Q: The target is a DUF1292 domain-containing protein from Clostridia, possibly just one domain of it, with this sequence: MKYITVTMDNGKQEKLEILERIDIANKHYVIVAPEDSNLAYAYRVTVKGKFEEYESVGAGKEFDAVLKKYNELVANS

The binder is a 115-residue nanobody that starts as: QLQLVESGGGLVQAGGSMRLSCAASRNSGIRTMGWHRQAPGKQRELVAKIIGSRTNYADSVKGRFTISRDNTKNTVYLQMNSLKVEDTAVYYCAARLALQSEYYWGQGTQVTVSS

Folding the sequences together gives this model.
Amino acid sequence: MKYITVTMDNGKQEKLEILERIDIANKHYVIVAPEDSNLAYAYRVTVKGKFEEYESVGAGKEFDAVLKKYNELVANS
Amino acid sequence: QLQLVESGGGLVQAGGSMRLSCAASRNSGIRTMGWHRQAPGKQRELVAKIIGSRTNYADSVKGRFTISRDNTKNTVYLQMNSLKVEDTAVYYCAARLALQSEYYWGQGTQVTVSS
């Protein structure tokens, strides 16, 4: 199982399981979930050298595009 | 679309054990997997579910049933011990994808517990 670690607004680090990887053109995203929750989030992935950086997508048009692509993938799989 | 295939049902005597399996057609994106059952003339009820590492059980099966998940095969299992006649039902595998609210259901497998 693969995870990312993010720092939340309160400064606490949270371990999130990667559930799906999504590419839209040249942008890369992950769908992630906390270990003990039924919630899920989208993070943008930026490759910097040998490391990946993760930034929350938040709400808005970018999230809607990620959700649309995700729904297409799961409907067609 | 997600497809679920149950196996392992059948006839068993009270006090016996049985293991149900459910294989999902994809192994990514599935957030919740679980088992529900429907006895004749009754509404479908939750038996057990697993979300990440957290498990939940109906009170009527606690201590007797164990749900587990093999993420490498995207398969969920239900180990049923100390079976009772009232456990007789059609058992359905259920799964929910992350970021979706609807569940996908298998065709169901009959479990019959005879006295």

Which part of the target is the site?

A: The modelled site combines strand residues E17, L19, I31 and A33, a loop from P34 to A40, helical residues F63, L67, Y70, N71 and V74, and the terminal S77. All structures and binding changes here are computed, not measured. Numbering runs sequentially along each chain, with no antibody scheme. Replacements are always in the binder, and each mutant is built on the template, the best design so far.

Q: Would swapping the starting template for R26H+L99I improve binding?

A: No, the prediction is a setback. CDR1 loses an arginine and a CDR3 leucine becomes its beta-branched isomer. Neither the start nor the mutant docks convincingly, so contacts cannot explain it.

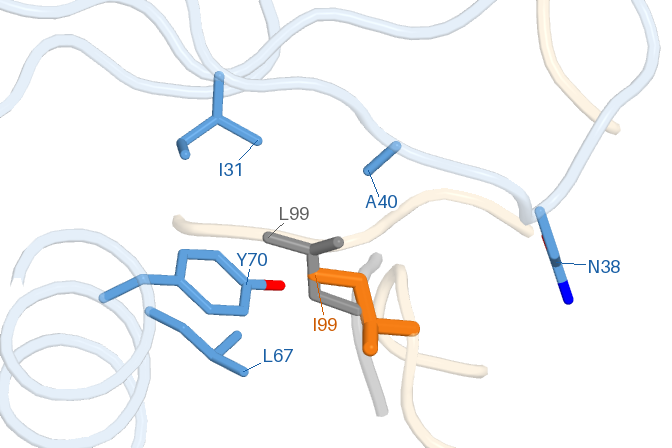
L99I is shown near target I31, N38, A40, L67 and Y70, with the old side chain gray, the new one orange and target residues blue. Dashes in these pictures mark polar contacts in a single prediction; some don't hold up in repeat predictions, and the text doesn't count them.

Q: Will the target be bound less tightly after R31S+R96F?

A: Yes, less tightly, as modelled. CDR1 and CDR3 each lose a positive charge, which may matter against a site with acidic residues, but no reliable pose backs that up.

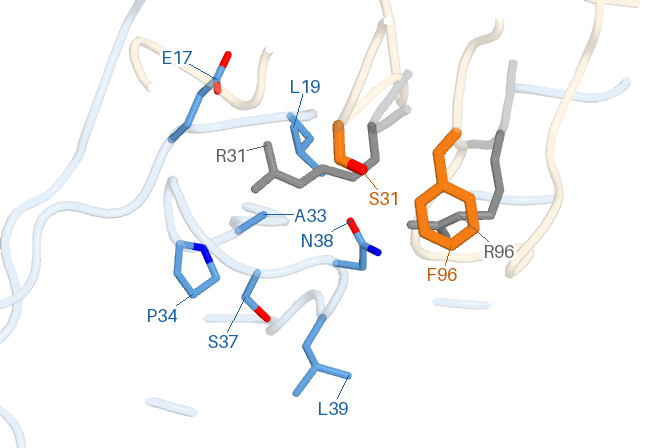
R31S+R96F is shown with target E17, L19, P34 and N38.

Q: Would R54K+L99I be a step backward?

A: Yes, predicted binding worsens. CDR2 keeps its charge, and the placement stays uncertain. Both mutants with L99I fare poorly, which casts suspicion on it without isolating it.

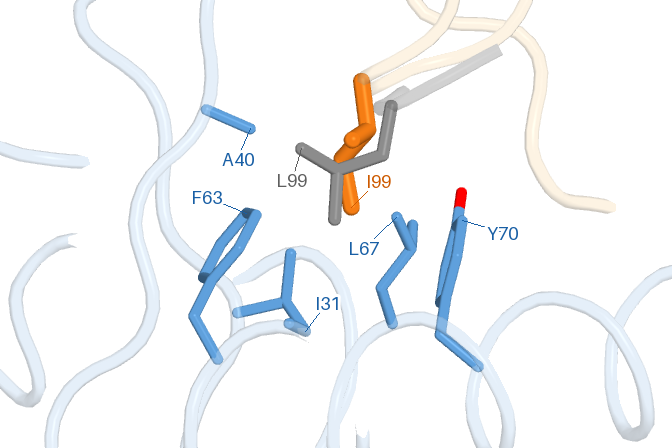
L99I appears beside target I31, A40, F63, L67 and Y70.

Q: Is G29K+L99K deleterious to binding?

A: Yes, it is predicted to be. Lysines displace a flexible CDR1 glycine and the hydrophobic CDR3 leucine. There are no trustworthy contacts to read, but extra positive charge alone seems insufficient.

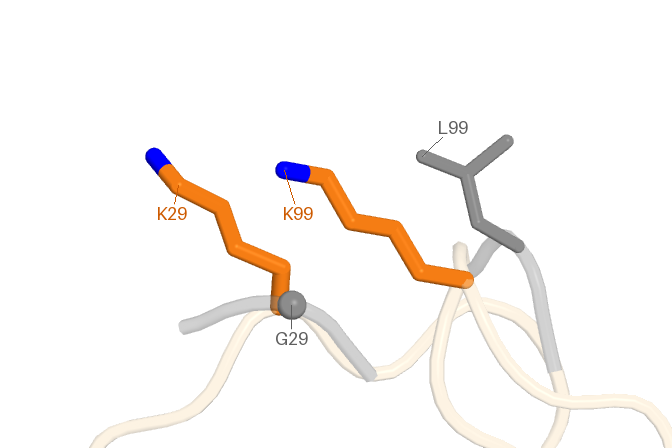
G29K+L99K is shown with the old binder laid onto the new pose and no target residue near enough to draw.

Q: Would trading the template for S28F+R54S+Q100K improve matters?

A: No, it is computed to be a lateral change, so the start remains the template. A defined pose does emerge: binder F28 lies against target E20, Y70, L73 and V74, binder S54 meets target D36, and binder K100 hydrogen-bonds to target N71. Plausible contacts need not make a better design.

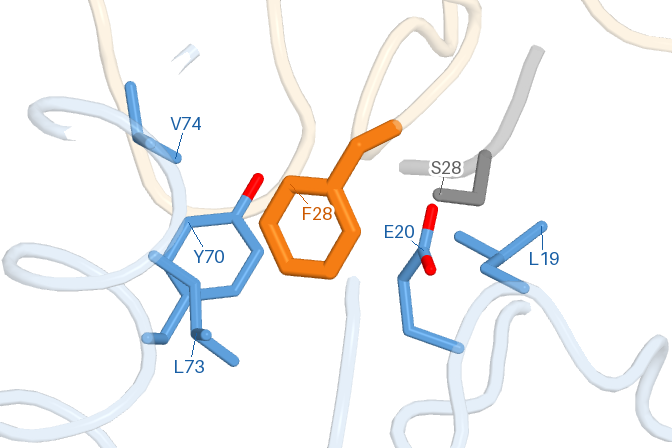
S28F is shown among target L19, E20, Y70, L73 and V74.

Q: Will S28I+R96G loosen the hold on the target?

A: Yes, a looser hold is expected. CDR1 gains a hydrophobic group, while glycine removes a charge and may make CDR3 floppier. Without a settled pose, the cause is open.

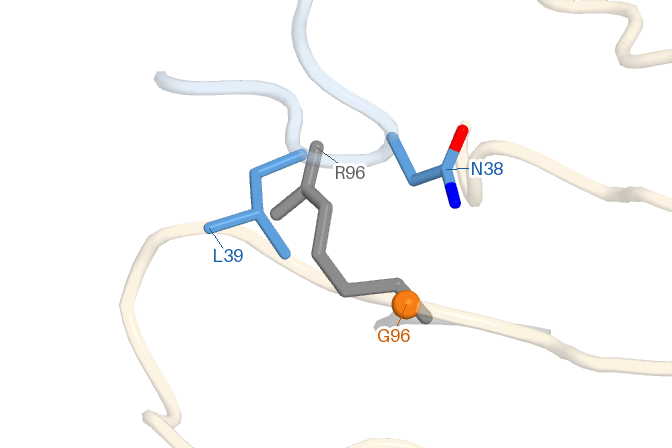
R96G appears near target N38 and L39, with the old binder laid onto the new pose.

Q: Would A98P+Q100I set this binder back?

A: No, it is a predicted step forward and becomes the template. CDR3, previously unplaced, now has a definite seat. Binder P98 rests on target L19 and its backbone hydrogen-bonds to target Y70, while binder I100 lies against target Y70 and N71. Proline may stiffen the loop and isoleucine may suit the aromatic ring, but their contributions cannot be separated.

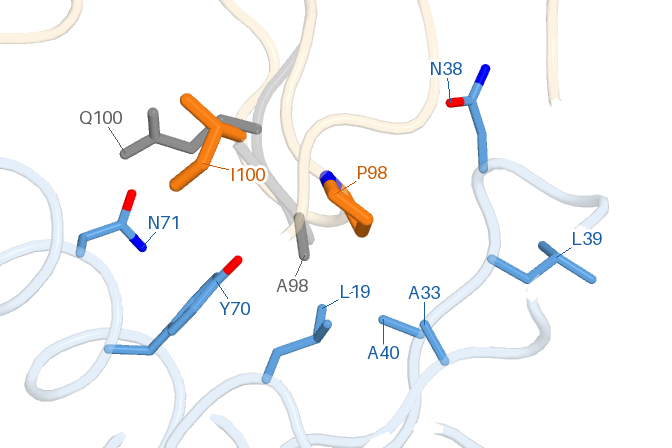
A98P+Q100I is shown with target L19, N38, Y70 and N71.

Q: Is R26W+T32N harmful to binding?

A: Yes, harmful in the prediction. In the template's CDR1, R26 hydrogen-bonds to target S77 and T32 to target N38. The mutant has no dependable pose, perhaps because the new side chains cannot reproduce those polar links.

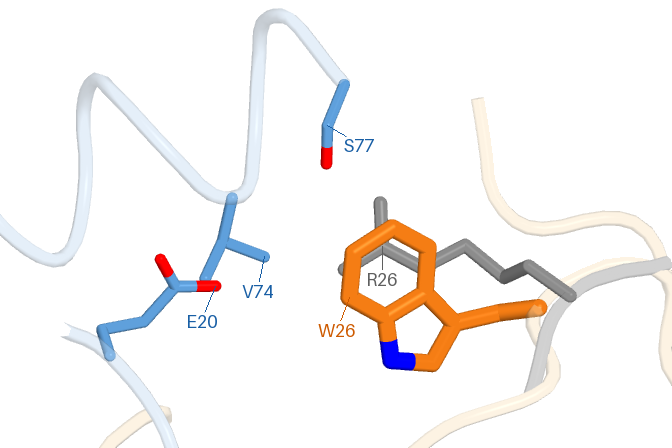
R26W appears near target E20, V74 and S77, with the mutant laid onto the template's pose.

Q: Would switching to P98H+I100V be an improvement?

A: No, it is a large predicted setback, and the docking becomes uncertain. Histidine removes the rigid ring that sits on target L19, and valine offers less surface to target Y70 and N71. Either could unseat CDR3.

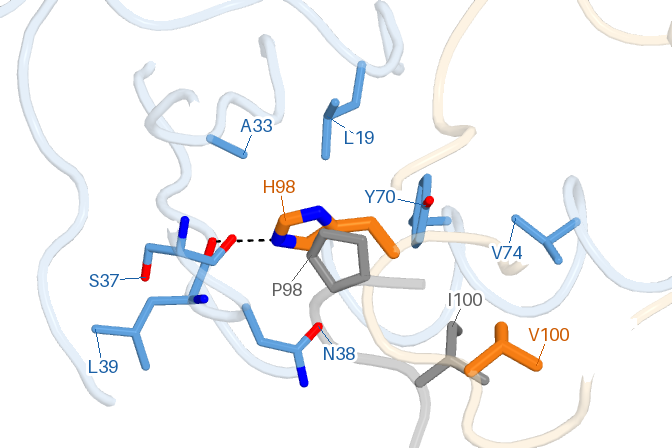
P98H+I100V is shown with target L19, N38, Y70 and V74.

Q: Will the target be held less tightly after G52N+S53H+I100M?

A: Yes, computed binding is weaker, with no clear pose. In the template, G52 grazes target E35 and D36, S53 hydrogen-bonds to that same D36, and I100 leans on the target helix. Bulkier CDR2 residues may crowd the acidic loop, though methionine could also contribute.

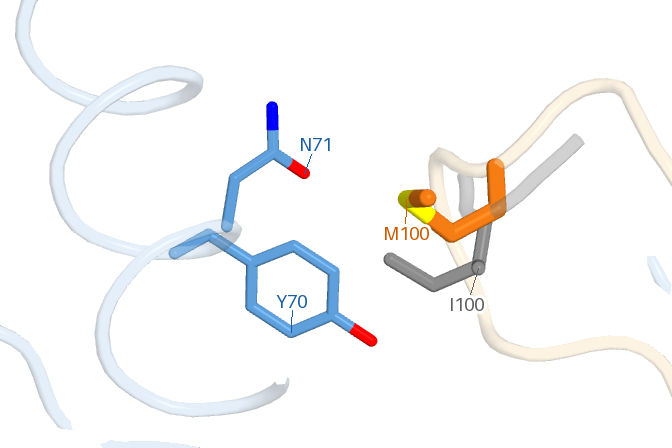
I100M appears beside target Y70 and N71.

Q: Would T55I+P98A be a step backward?

A: Yes, modelled binding worsens and the pose becomes unreliable. Binder T55 has no consistent contact, whereas P98 engages target L19 and Y70. Losing proline is thus the likelier cause, although an indirect effect of T55I remains possible.

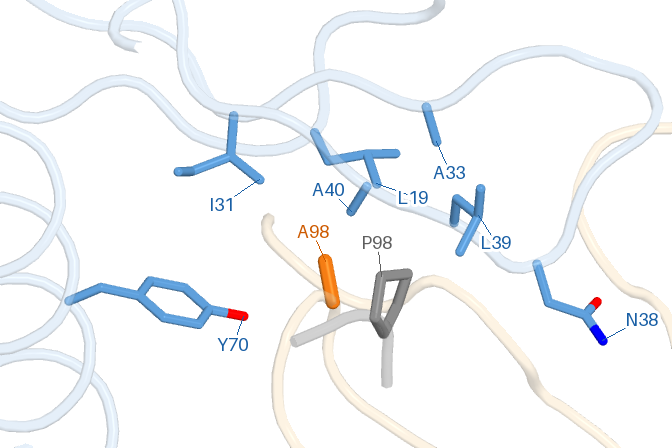
P98A is shown among target L19, A33, N38 and Y70.

Q: Is R31W+R96Y deleterious?

A: Yes, the prediction says so. Binder R31 forms a salt bridge with target E17 and hydrogen-bonds to the backbone of target A33 and P34, while binder R96 only brushes target N38. The mutant cannot be placed with confidence. Tryptophan lacks arginine's charge and its several hydrogen-bond donors, which plausibly contributes.

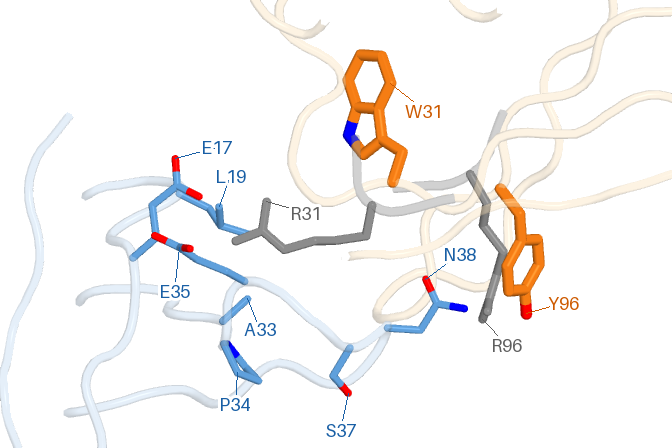
R31W+R96Y appears near target E17, A33, P34 and N38, with the mutant laid onto the template's pose.

Q: Would swapping the template for I51L+L99F improve binding?

A: Yes, it is a predicted improvement and is carried forward. In CDR2, I51 touches only target S37, whereas L51 also reaches D36 and N38. Binder F99 keeps leucine's contacts with target A40, L67 and Y70 and adds I31 and F63, suggesting fuller coverage of a hydrophobic patch. Binder R26 also gains a salt bridge to target E20 and binder R31 rearranges its contacts, so the credit is unclear.

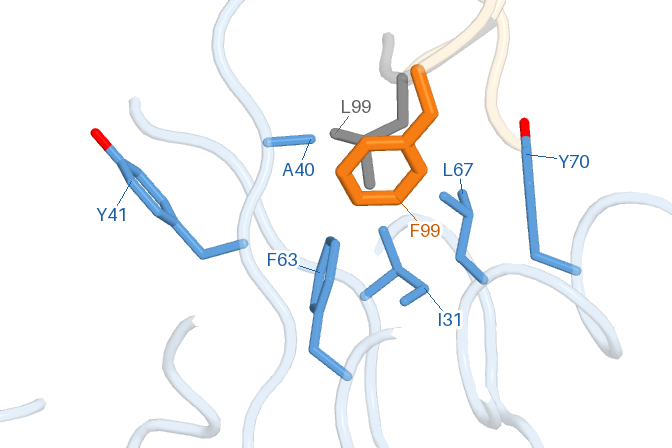
L99F is shown among target I31, A40, F63, L67 and Y70.

Q: Will the target be bound less tightly after R54K+R96K?

A: No, more tightly by prediction, making this the template. Both positions stay positive. Binder K54 still touches target D36 but loses arginine's hydrogen bond to its backbone, and binder K96 skims target N38 as before. These contacts hardly explain the gain, though binder R31 newly touches target N38 and the backbone of binder T32 hydrogen-bonds to it, while L51 lets it go.

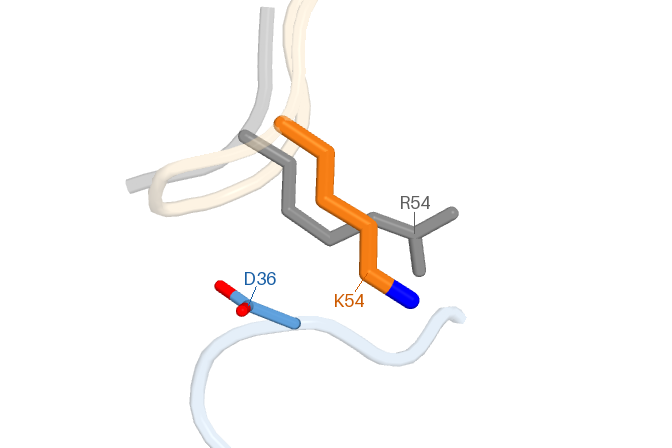
R54K appears beside target D36.

Q: Would F99M+I100Y move this binder backward?

A: Yes, predicted binding worsens sharply. Binder M99 gains a backbone hydrogen bond with target N38 and contact with L39, but gives up phenylalanine's contacts with target I31, Y41 and Y70. Binder Y100 touches target N71 as well as V74, while binder S53 and K54 leave target D36. Poorer coverage of the hydrophobic patch or tyrosine's bulk could be responsible.

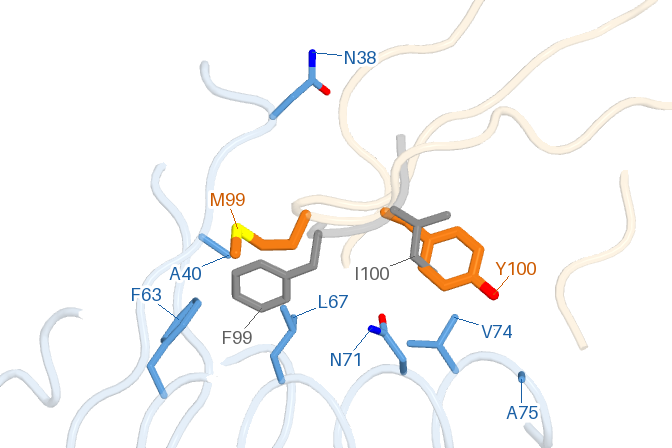
F99M+I100Y is shown with target N38, A40, F63, L67, N71 and V74.

Q: Is S28P+L97V+F99L deleterious to binding?

A: No, it is computed to be advantageous and becomes the template. Binder P28, like the serine, makes only glancing contact. Binder V97 loses leucine's packing against target V74 and just grazes Y70. Binder L99 keeps target I31, A40, F63, L67 and Y70, dropping Y41. Binder R31 regains contacts with target A33, E35 and S37, while binder S53 and K54 leave target D36. The contacts offer no clear reason for the gain, but leucine appears sufficient for the patch.

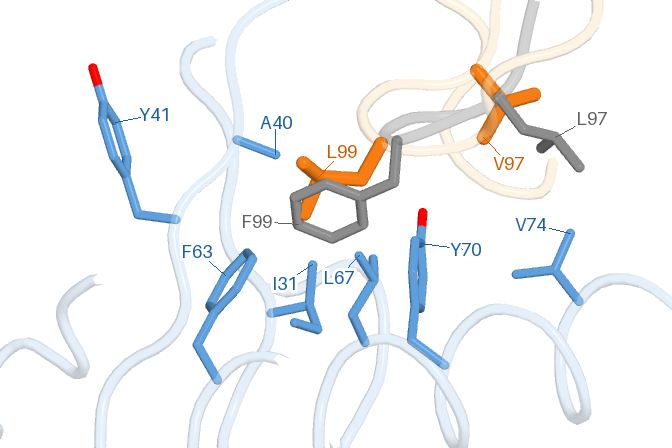
L97V+F99L appears with target I31, A40, F63, L67, Y70 and V74.

Q: Would exchanging the template for I100R+E102G help?

A: Yes, an improvement is predicted, and both replacements are kept. Binder I100 lies against target Y70, N71 and V74; R100 hydrogen-bonds to Y70 and still rests on V74. Binder position 102 has no lasting contact before or after. Both replacements make CDR3 more positive, which may suit the target's acidic residues, although binder Q1 and R31 lose some hydrogen bonding.

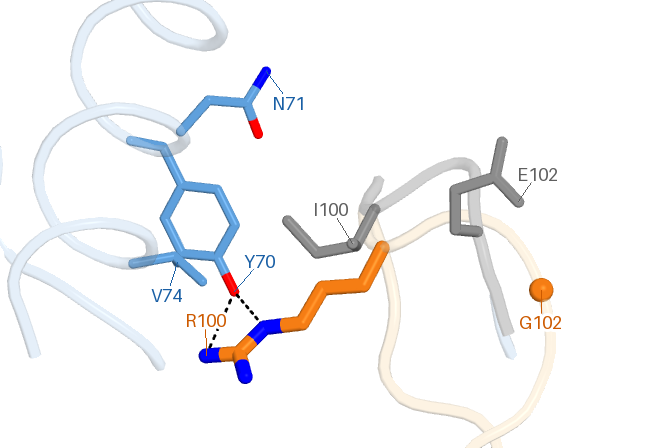
I100R+E102G is shown with target Y70, N71 and V74.

Q: Will the grip on the target weaken after R31Y+L99Q?

A: Yes, it is expected to weaken greatly, and the pose changes. The salt bridge to target E17 disappears, with binder Y31 hydrogen-bonding to target N71 instead. Binder Q99 meets target Y41 and F63 in place of I31, A40, L67 and Y70. The pair probably removes a charged anchor and a hydrophobic one together.

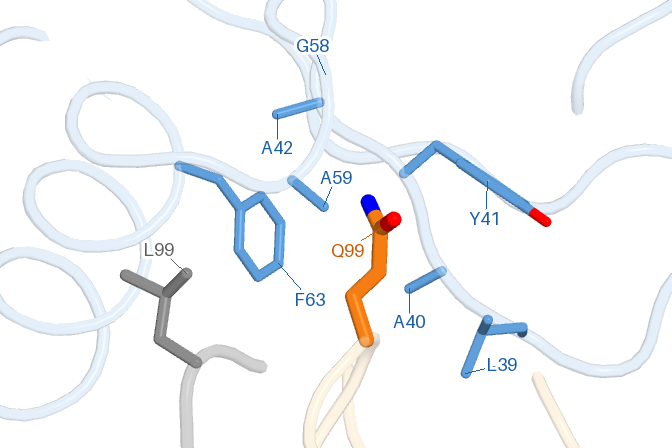
L99Q appears near target A40, Y41 and F63, with the old binder laid onto the new pose.

Q: Would K96E+P98Y be a step backward?

A: Yes, predicted binding is far worse, and no credible pose remains. In the template, K96 touches target N38, and P98 nestles against target L19 and N38. Charge reversal near an acidic loop and a bulky ring in proline's place are both plausible causes.

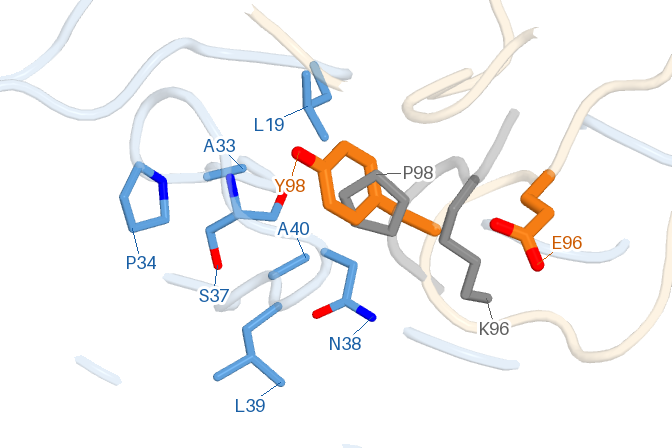
K96E+P98Y is shown with target L19, A33, P34 and N38.

Q: Which design is best overall?

A: The template carrying S28P+I51L+R54K+R96K+L97V+A98P+Q100R+E102G is predicted to bind far better than the start, with a confidently modelled interface. Its sequence is: QLQLVESGGGLVQAGGSMRLSCAASRNPGIRTMGWHRQAPGKQRELVAKILGSKTNYADSVKGRFTISRDNTKNTVYLQMNSLKVEDTAVYYCAAKVPLRSGYYWGQGTQVTVSS

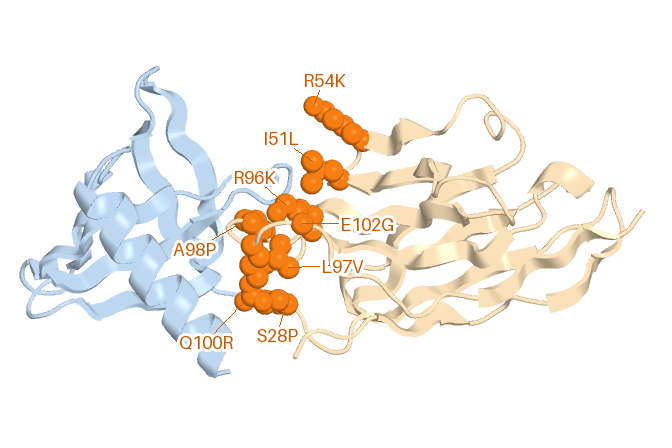
The whole final complex shows the target in pale blue, the binder in pale orange and side chains differing from the start as orange spheres.

Q: What does this target want from a binder?

A: Replacements always come in groups here, so preferences at single positions are inferences. In CDR1, the predictions favor R31 to pair with target E17 and the backbone of A33 and P34, and T32 to hydrogen-bond with target N38. In CDR2 they favor L51 against target D36 and S37, while framework Q1 reaches target S77.

In CDR3 they favor a positive residue at 96 beside target N38, proline at 98 against target L19, and leucine or phenylalanine at 99 on the hydrophobic patch of target I31, A40, L67 and Y70. Arginine at 100 offers both a hydrogen bond to target Y70 and packing against V74.

They disfavor designs that give up R31 or P98, lose the positive charge at 96, enlarge binder positions 52 and 53, or put isoleucine, methionine or a polar side chain at 99.